The target was a bacterial DNA-binding transcriptional regulator of the ArsR family.

Target sequence: MHADKQTSTGASHGPADTAPLVELDSPTVELAAEVFGMLADATRVRIVLVLSTGEHAVNDLAEAVGKTPASVSQHLAKLRLARIVATRQEGTRVFYRLINGHARRLVADAIFQAEHSVAGVGGADAIPPHHRNDDARGPVTAGDSDA

Starting minibinder sequence: GLSYEEMLRIVNSLDDDDDFDDDDFDDDDFADDPDATKFYNEIADVAEKLDPYEAFLAFIARVRYIRRLRKKGKKIIRAAKRLFRLYLRLRRYQ

In silico complex, binder last:
Amino acid sequence: MHADKQTSTGASHGPADTAPLVELDSPTVELAAEVFGMLADATRVRIVLVLSTGEHAVNDLAEAVGKTPASVSQHLAKLRLARIVATRQEGTRVFYRLINGHARRLVADAIFQAEHSVAGVGGADAIPPHHRNDDARGPVTAGDSDA
Amino acid sequence: GLSYEEMLRIVNSLDDDDDFDDDDFDDDDFADDPDATKFYNEIADVAEKLDPYEAFLAFIARVRYIRRLRKKGKKIIRAAKRLFRLYLRLRRYQ
């Protein structure tokens, strides 16, 4: 990384015969741990999920997550300092948005992991989130909801 | 201005959090506290609007002010130190 060996850049070479994604002593490993710590709160996870649908004002977020506006405002300030959320002002109103898609994907994968740990076996066969008890809906296609 | 390492050293040396590495960004005691809400939003605002050195100066000034809340101020500062350290470390990688 600093001497001659820095030419083997970025652990991006194929995983079967290559180095890891990043050096284990890289300072970004510790930053990644801080990001996980920021997301290790159910209210902030819910805020990220709601913001995945678009921009929202604090009162909309508070109503959606079942918390007071003051509490949500504190969580939003923390997410802003962690550079997960940004603001946009429109007149006297402030709207919050995800800066990019990374936090959404992290949260989605964590939820998926939790669901499959509970399901236990096979995953796809256990209890899919969209499965219902009615047997009448044969042609419910995957194409009309996942995008 | 100061380098990121110098700013981080000063933030870490604030006298209410010298031996504590808190893995938790939250304190439920402050969930609805208006002083904490105002403080966190003020530093998030300066961090979003100003360059890191100016945001650091504003953070230090606000820490001195919030200390007037005695025990409550110390608890708010403890959480804010971790948040502001994270902010500085992220901005270093911009």

All structures and outcomes described here were computed, and none rests on a binding measurement.

## Variant 1: D27→E/A31→L/Y40→F

The modelled interface improved with D27→E/A31→L/Y40→F, which changed two binder loop residues and one in helix 2. E27 gained a backbone hydrogen bond to target K78. L31 traded alanine's backbone hydrogen bonds with target S71 and Q74 for packing against Q74 and H75, while F40, like the tyrosine before it, lay against target Q74 and K78. No single substitution could be credited, and all three were carried forward.

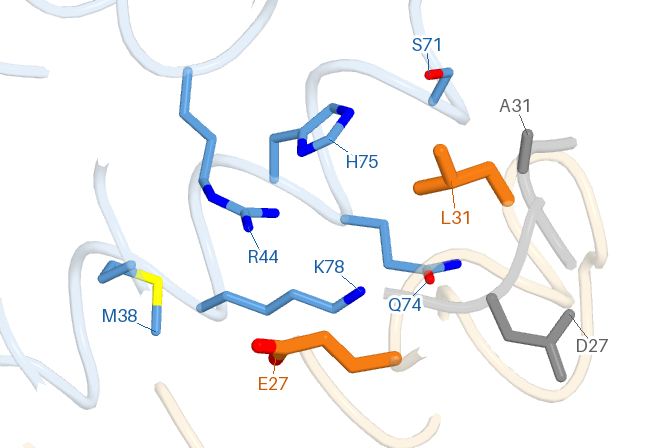
Binder A31→L and D27→E, with old side chains in gray, new ones in orange, and target residues including S71, Q74, H75 and K78 in blue. These views use one predicted model apiece and draw its polar contacts as dashes; a bond that most other predictions lack is treated as absent in the text.

## Variant 2: A44→V

In binder helix 2, A44→V was predicted to be strongly deleterious. Valine still met target A77 and R80, but binder I43 lost target L81, and binder E48 lost its hydrogen bonds to target T87. The branched side chain probably needed more room than this close approach allowed. Alanine was retained.

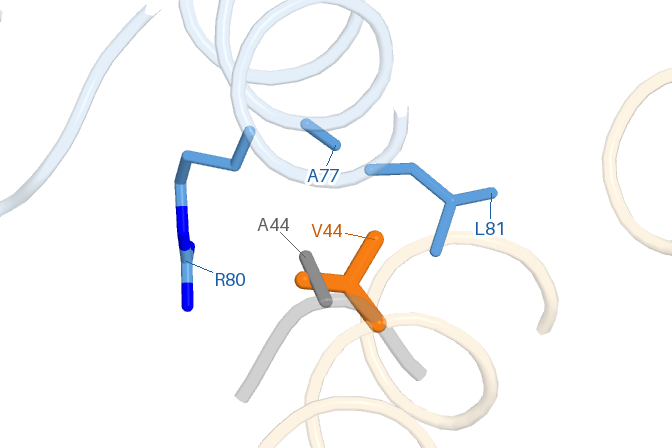
Binder A44→V beside target A77, R80 and L81.

## Variant 3: I66→F

The calculation favored I66→F, in binder helix 3, and this became the best design so far. Neither side chain touched the target consistently, and a hydrogen bond from binder D32 to target T68 disappeared, so the contacts did not explain the gain.

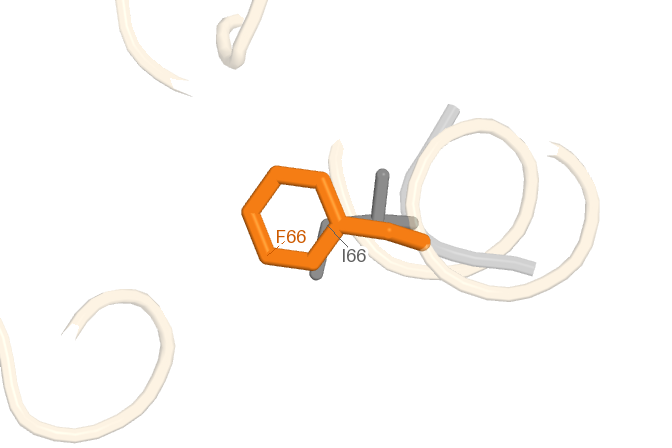
Binder I66→F, with no target residue near enough to draw.

## Variant 4: F40→W

Enlarging the ring in binder helix 2 with F40→W was predicted to be neutral. Tryptophan preserved the packing on target Q74 and K78 and also reached L81. Elsewhere, binder D32 regained target T68 and binder L83 met target M38, but binder L31 left target H75 and binder R89 lost its salt bridge to target E34. These changes may have cancelled out, and phenylalanine stayed.

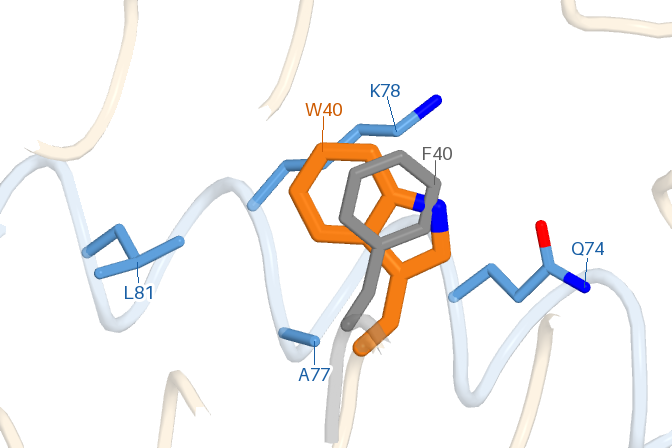
Binder F40→W with target Q74, A77, K78 and L81.

## Variant 5: L83→A

With L83→A in binder helix 4, the modelled interface deteriorated sharply. Leucine had spanned target K78 and L81, whereas alanine reached only L81. Binder L86 also lost target E34, although binder L90 gained target L31. Leucine's nonpolar bulk appeared to fill space that a methyl group could not, and it was kept.

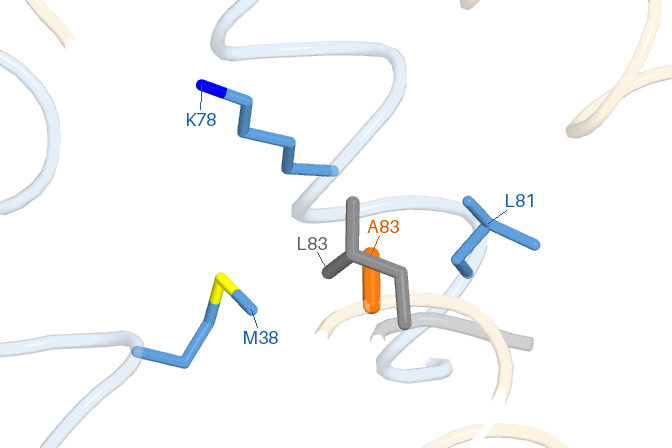
Binder L83→A near target M38, K78 and L81.

## Variant 6: D28→G/F84→I/L90→F

The combination D28→G/F84→I/L90→F, in the binder's loop and helix 4, was disfavored by the calculation and set aside. F90 added target L31 and V35 to leucine's contacts with A82 and R83. However, binder positions 28 and 84 lost their glancing contacts with target K78 and L81, respectively, and binder R91 no longer rested on target R83. Glycine may have loosened the loop, but the three effects could not be separated.

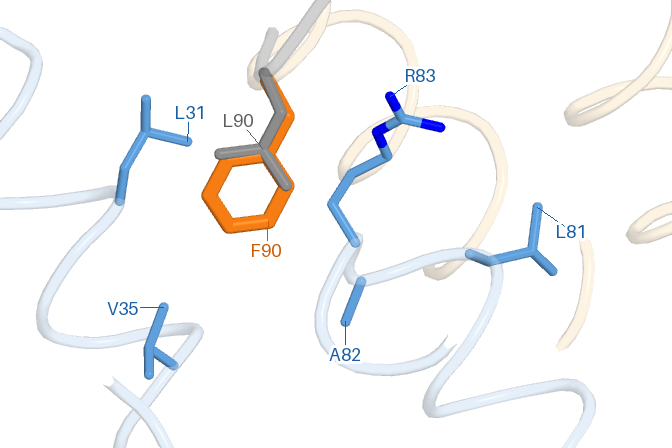
Binder L90→F among target L31, V35, L81, A82 and R83.

## Variant 7: A36→Q

A36→Q, in binder helix 2, was strongly disfavored by the calculation. Alanine had only grazed target Q74, while glutamine packed against it and formed a hydrogen bond. Binder D32 also recovered its bond to target T68. These added contacts did not account for the decline, and alanine remained.

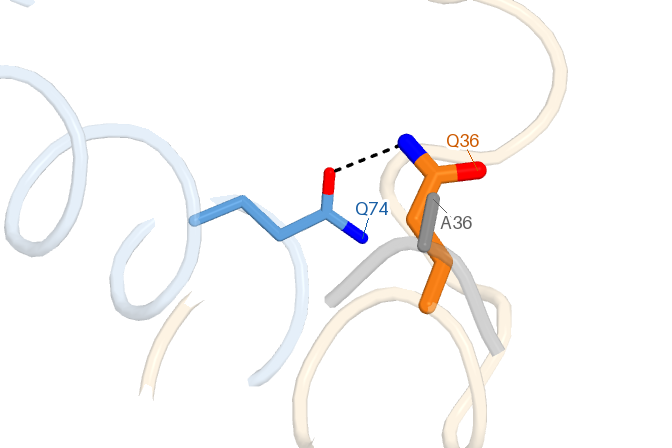
Binder A36→Q next to target Q74.

## Variant 8: L31→F/F40→Y/Q94→R

Changing the binder's loop, helix 2 and C terminus through L31→F/F40→Y/Q94→R was predicted to be highly deleterious. Binder position 31 lost its packing around target Q74 and H75, leaving a backbone hydrogen bond to Q74. Y40 kept the ring's contacts, but R94 put a positive charge near target R83, which glutamine had merely brushed. Binder F30 and A44 also lost their contacts with target Q74 and A77, respectively. Poorer packing and repulsion were both plausible causes, and none of the substitutions was kept.

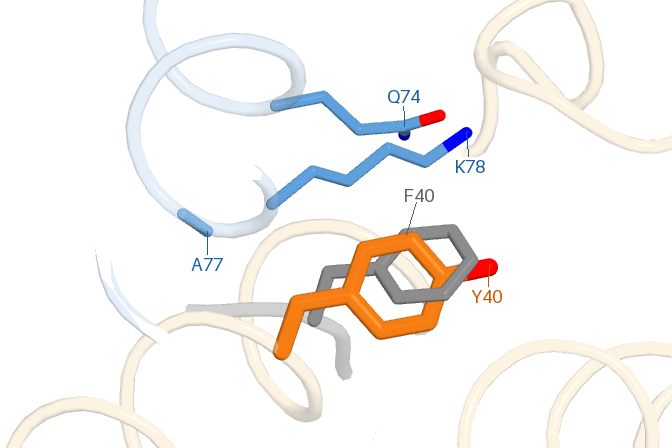
Binder F40→Y with target Q74, A77 and K78.

## Variant 9: F25→H/E48→K/F84→Y

The calculation heavily disfavored F25→H/E48→K/F84→Y, in the binder's loop, helix 2 and helix 4. The binder could no longer be placed reliably, and the variant was dropped. Previously, F25 had made no lasting contact and F84 had skimmed target L81, whereas E48 had formed a salt bridge with target R80 and hydrogen bonds with T87. Reversing the charge beside that arginine was the likeliest cause, though it was not tested alone.

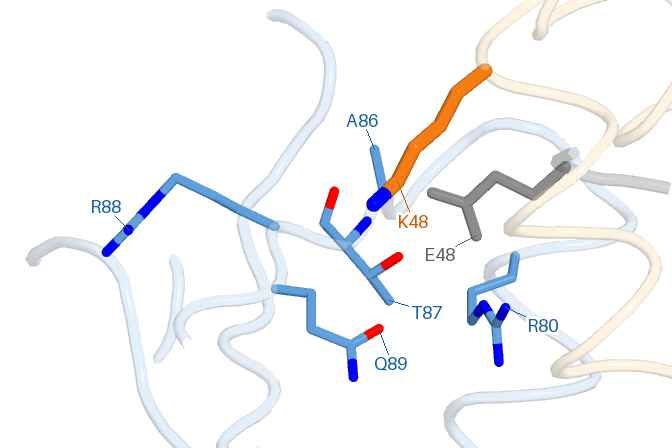
Binder E48→K, laid onto the earlier design's pose, near target R80, A86 and T87.

## Variant 10: L69→R

L69→R, in binder helix 3, was predicted to be beneficial and was incorporated into the best design so far. Neither residue engaged the target steadily, so the contacts offered no explanation. An effect on the binder's own fold or overall charge was possible.

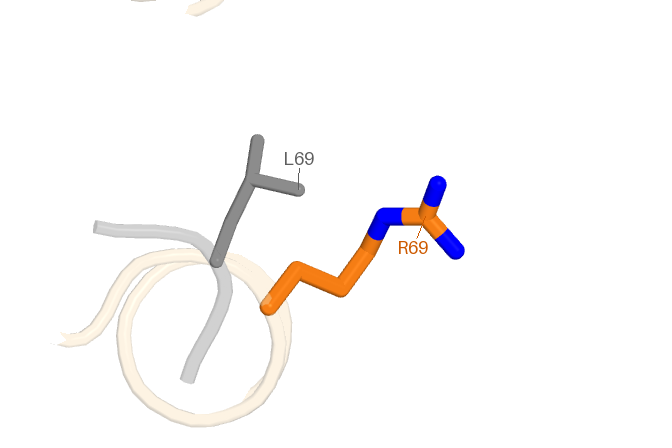
Binder L69→R, with no target residue within drawing range.

## Variant 11: Y93→Q

Near the end of binder helix 4, Y93→Q left the modelled interface about as good as before. Tyrosine had covered target T28 and L31, and glutamine touched only the latter, suggesting that the T28 contact mattered little. Tyrosine was retained.

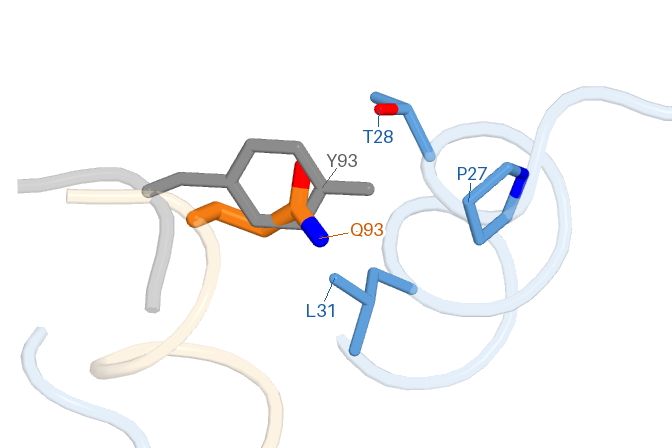
Binder Y93→Q beside target P27, T28 and L31.

## Variant 12: A36→F

The modelled interface deteriorated greatly with A36→F in binder helix 2. Like alanine, the ring scarcely reached target Q74, while binder F40 lost target K78 and binder A44 lost target L81. Since both polar and aromatic replacements fared badly, this position seemed to need a small side chain, and alanine stayed.

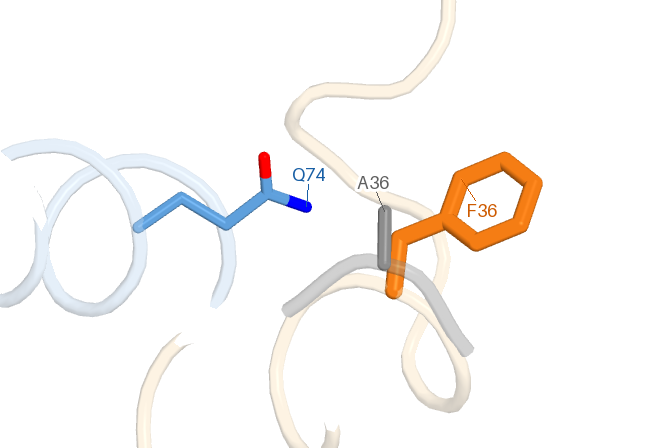
Binder A36→F next to target Q74.

## Variant 13: Y93→H

Y93→H, in binder helix 4, was predicted to be neutral and was not adopted. Histidine held on to target L31 and exchanged target T28 for P27. Together with the glutamine result, this implied a tolerant position.

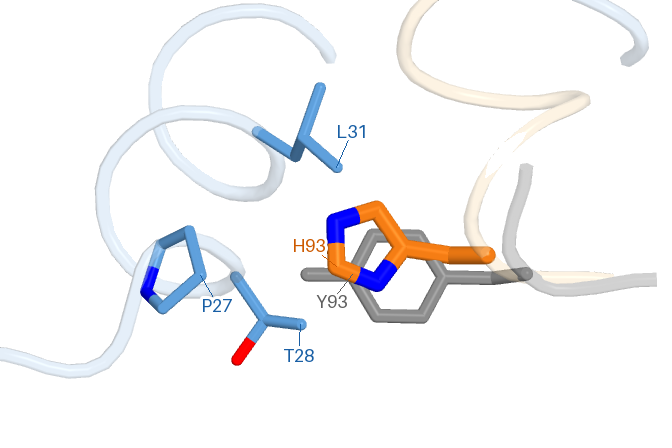
Binder Y93→H with target P27, T28 and L31.

## Variant 14: F40→M

The calculation disfavored F40→M in binder helix 2. Methionine gave up the packing on target Q74 and K78 and only brushed A77 and L81. Binder L31 gained target S71, but binder E27, D28 and A44 lost contacts with target K78, R44 and L81, respectively. A flat ring probably supported this region better than a flexible chain, consistent with the tolerance of tryptophan. Phenylalanine was kept.

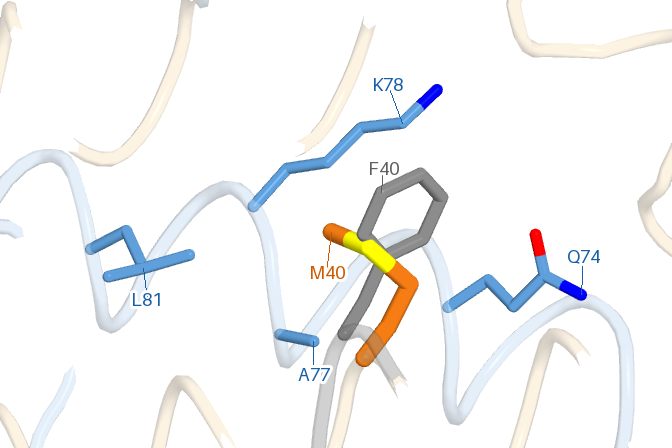
Binder F40→M among target Q74, A77, K78 and L81.

## Variant 15: Y87→W

Y87→W, in binder helix 4, was neither favored nor disfavored by the calculation. Both rings lay against target L81 and R83, although with tryptophan binder R91 lost its packing on target R83. The larger ring brought no evident advantage, and tyrosine remained.

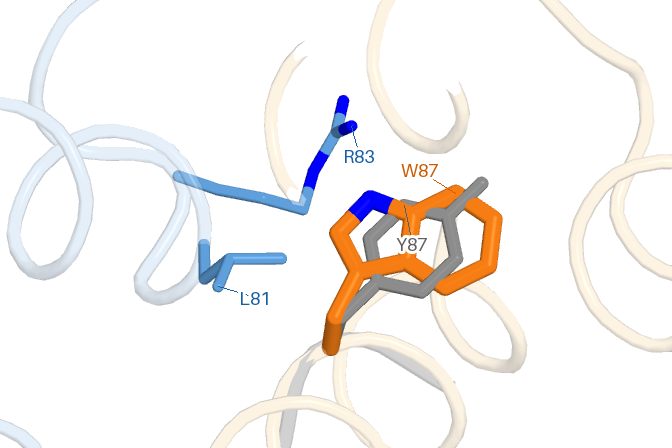
Binder Y87→W beside target L81 and R83.

## Variant 16: A44→W

In binder helix 2, A44→W was predicted to be severely deleterious and was discarded. Alanine had nestled against target A77, R80 and L81, but with tryptophan no dependable arrangement of the complex emerged. As with valine, lack of space was the likely reason.

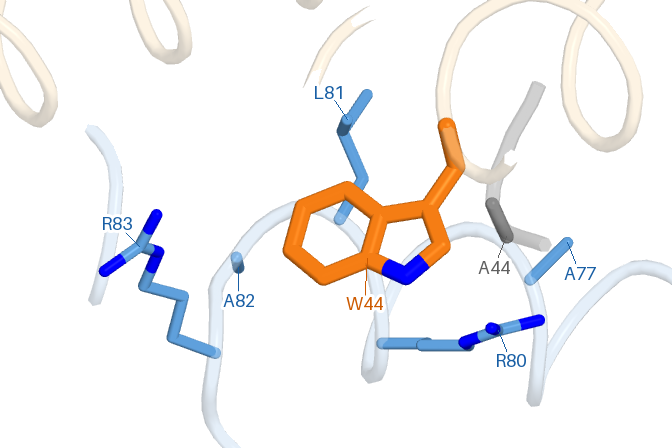
Binder A44→W with target A77, R80, L81, A82 and R83.

## Variant 17: R89→S

Shortening a side chain in binder helix 4 with R89→S was predicted to be neutral. Serine contacted target L31 as arginine had, suggesting that neither length nor charge was essential here. The substitution was not carried forward.

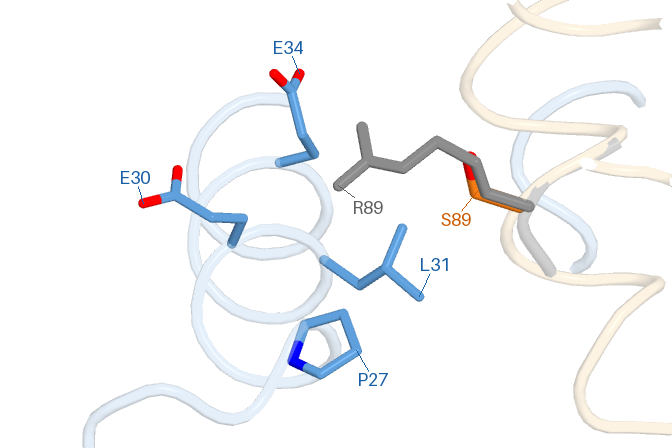
Binder R89→S near target P27, E30, L31 and E34.

## The resulting design

The best design overall was variant 10, which carried D27→E/A31→L/Y40→F/I66→F/L69→R. The calculation strongly favored it over the start, and its interface was predicted with confidence.

Final sequence: GLSYEEMLRIVNSLDDDDDFDDDDFDEDDFLDDPDATKFFNEIADVAEKLDPYEAFLAFIARVRYFRRRRKKGKKIIRAAKRLFRLYLRLRRYQ

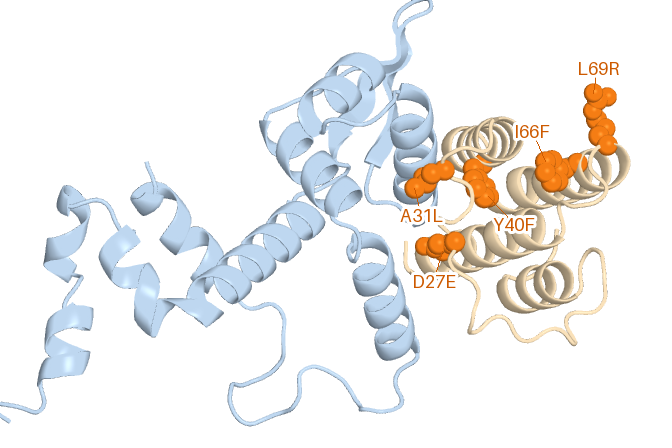
The final complex, with the target in pale blue, the binder in pale orange and side chains differing from the start as orange spheres.

Against this target, the predictions favored two helices and a loop gathered around target residues S73 to R83. In binder helix 2, they preferred small alanines at 36 and 44, and phenylalanine or tryptophan at 40 against target Q74 and K78. Polar binder residues T37 and N41 formed hydrogen bonds to target Q74 and S73, and acidic D45 and E48 paired with target R80, although none of these four was varied alone.

In binder helix 4, the predictions favored leucine's bulk at 83 against target K78 and L81, accepted either tyrosine or tryptophan at 87, and tolerated smaller polar residues at 89 and 93. The preferred loop set binder L31 against target Q74 and H75, and acidic D28 by target R44 and K78, with support only from combined substitutions. Binder F66 and R69 helped without steady target contact. The changes to avoid were added bulk at binder positions 36 and 44, loss of the ring at 40, truncation at 83 and, probably, a positive charge at 48.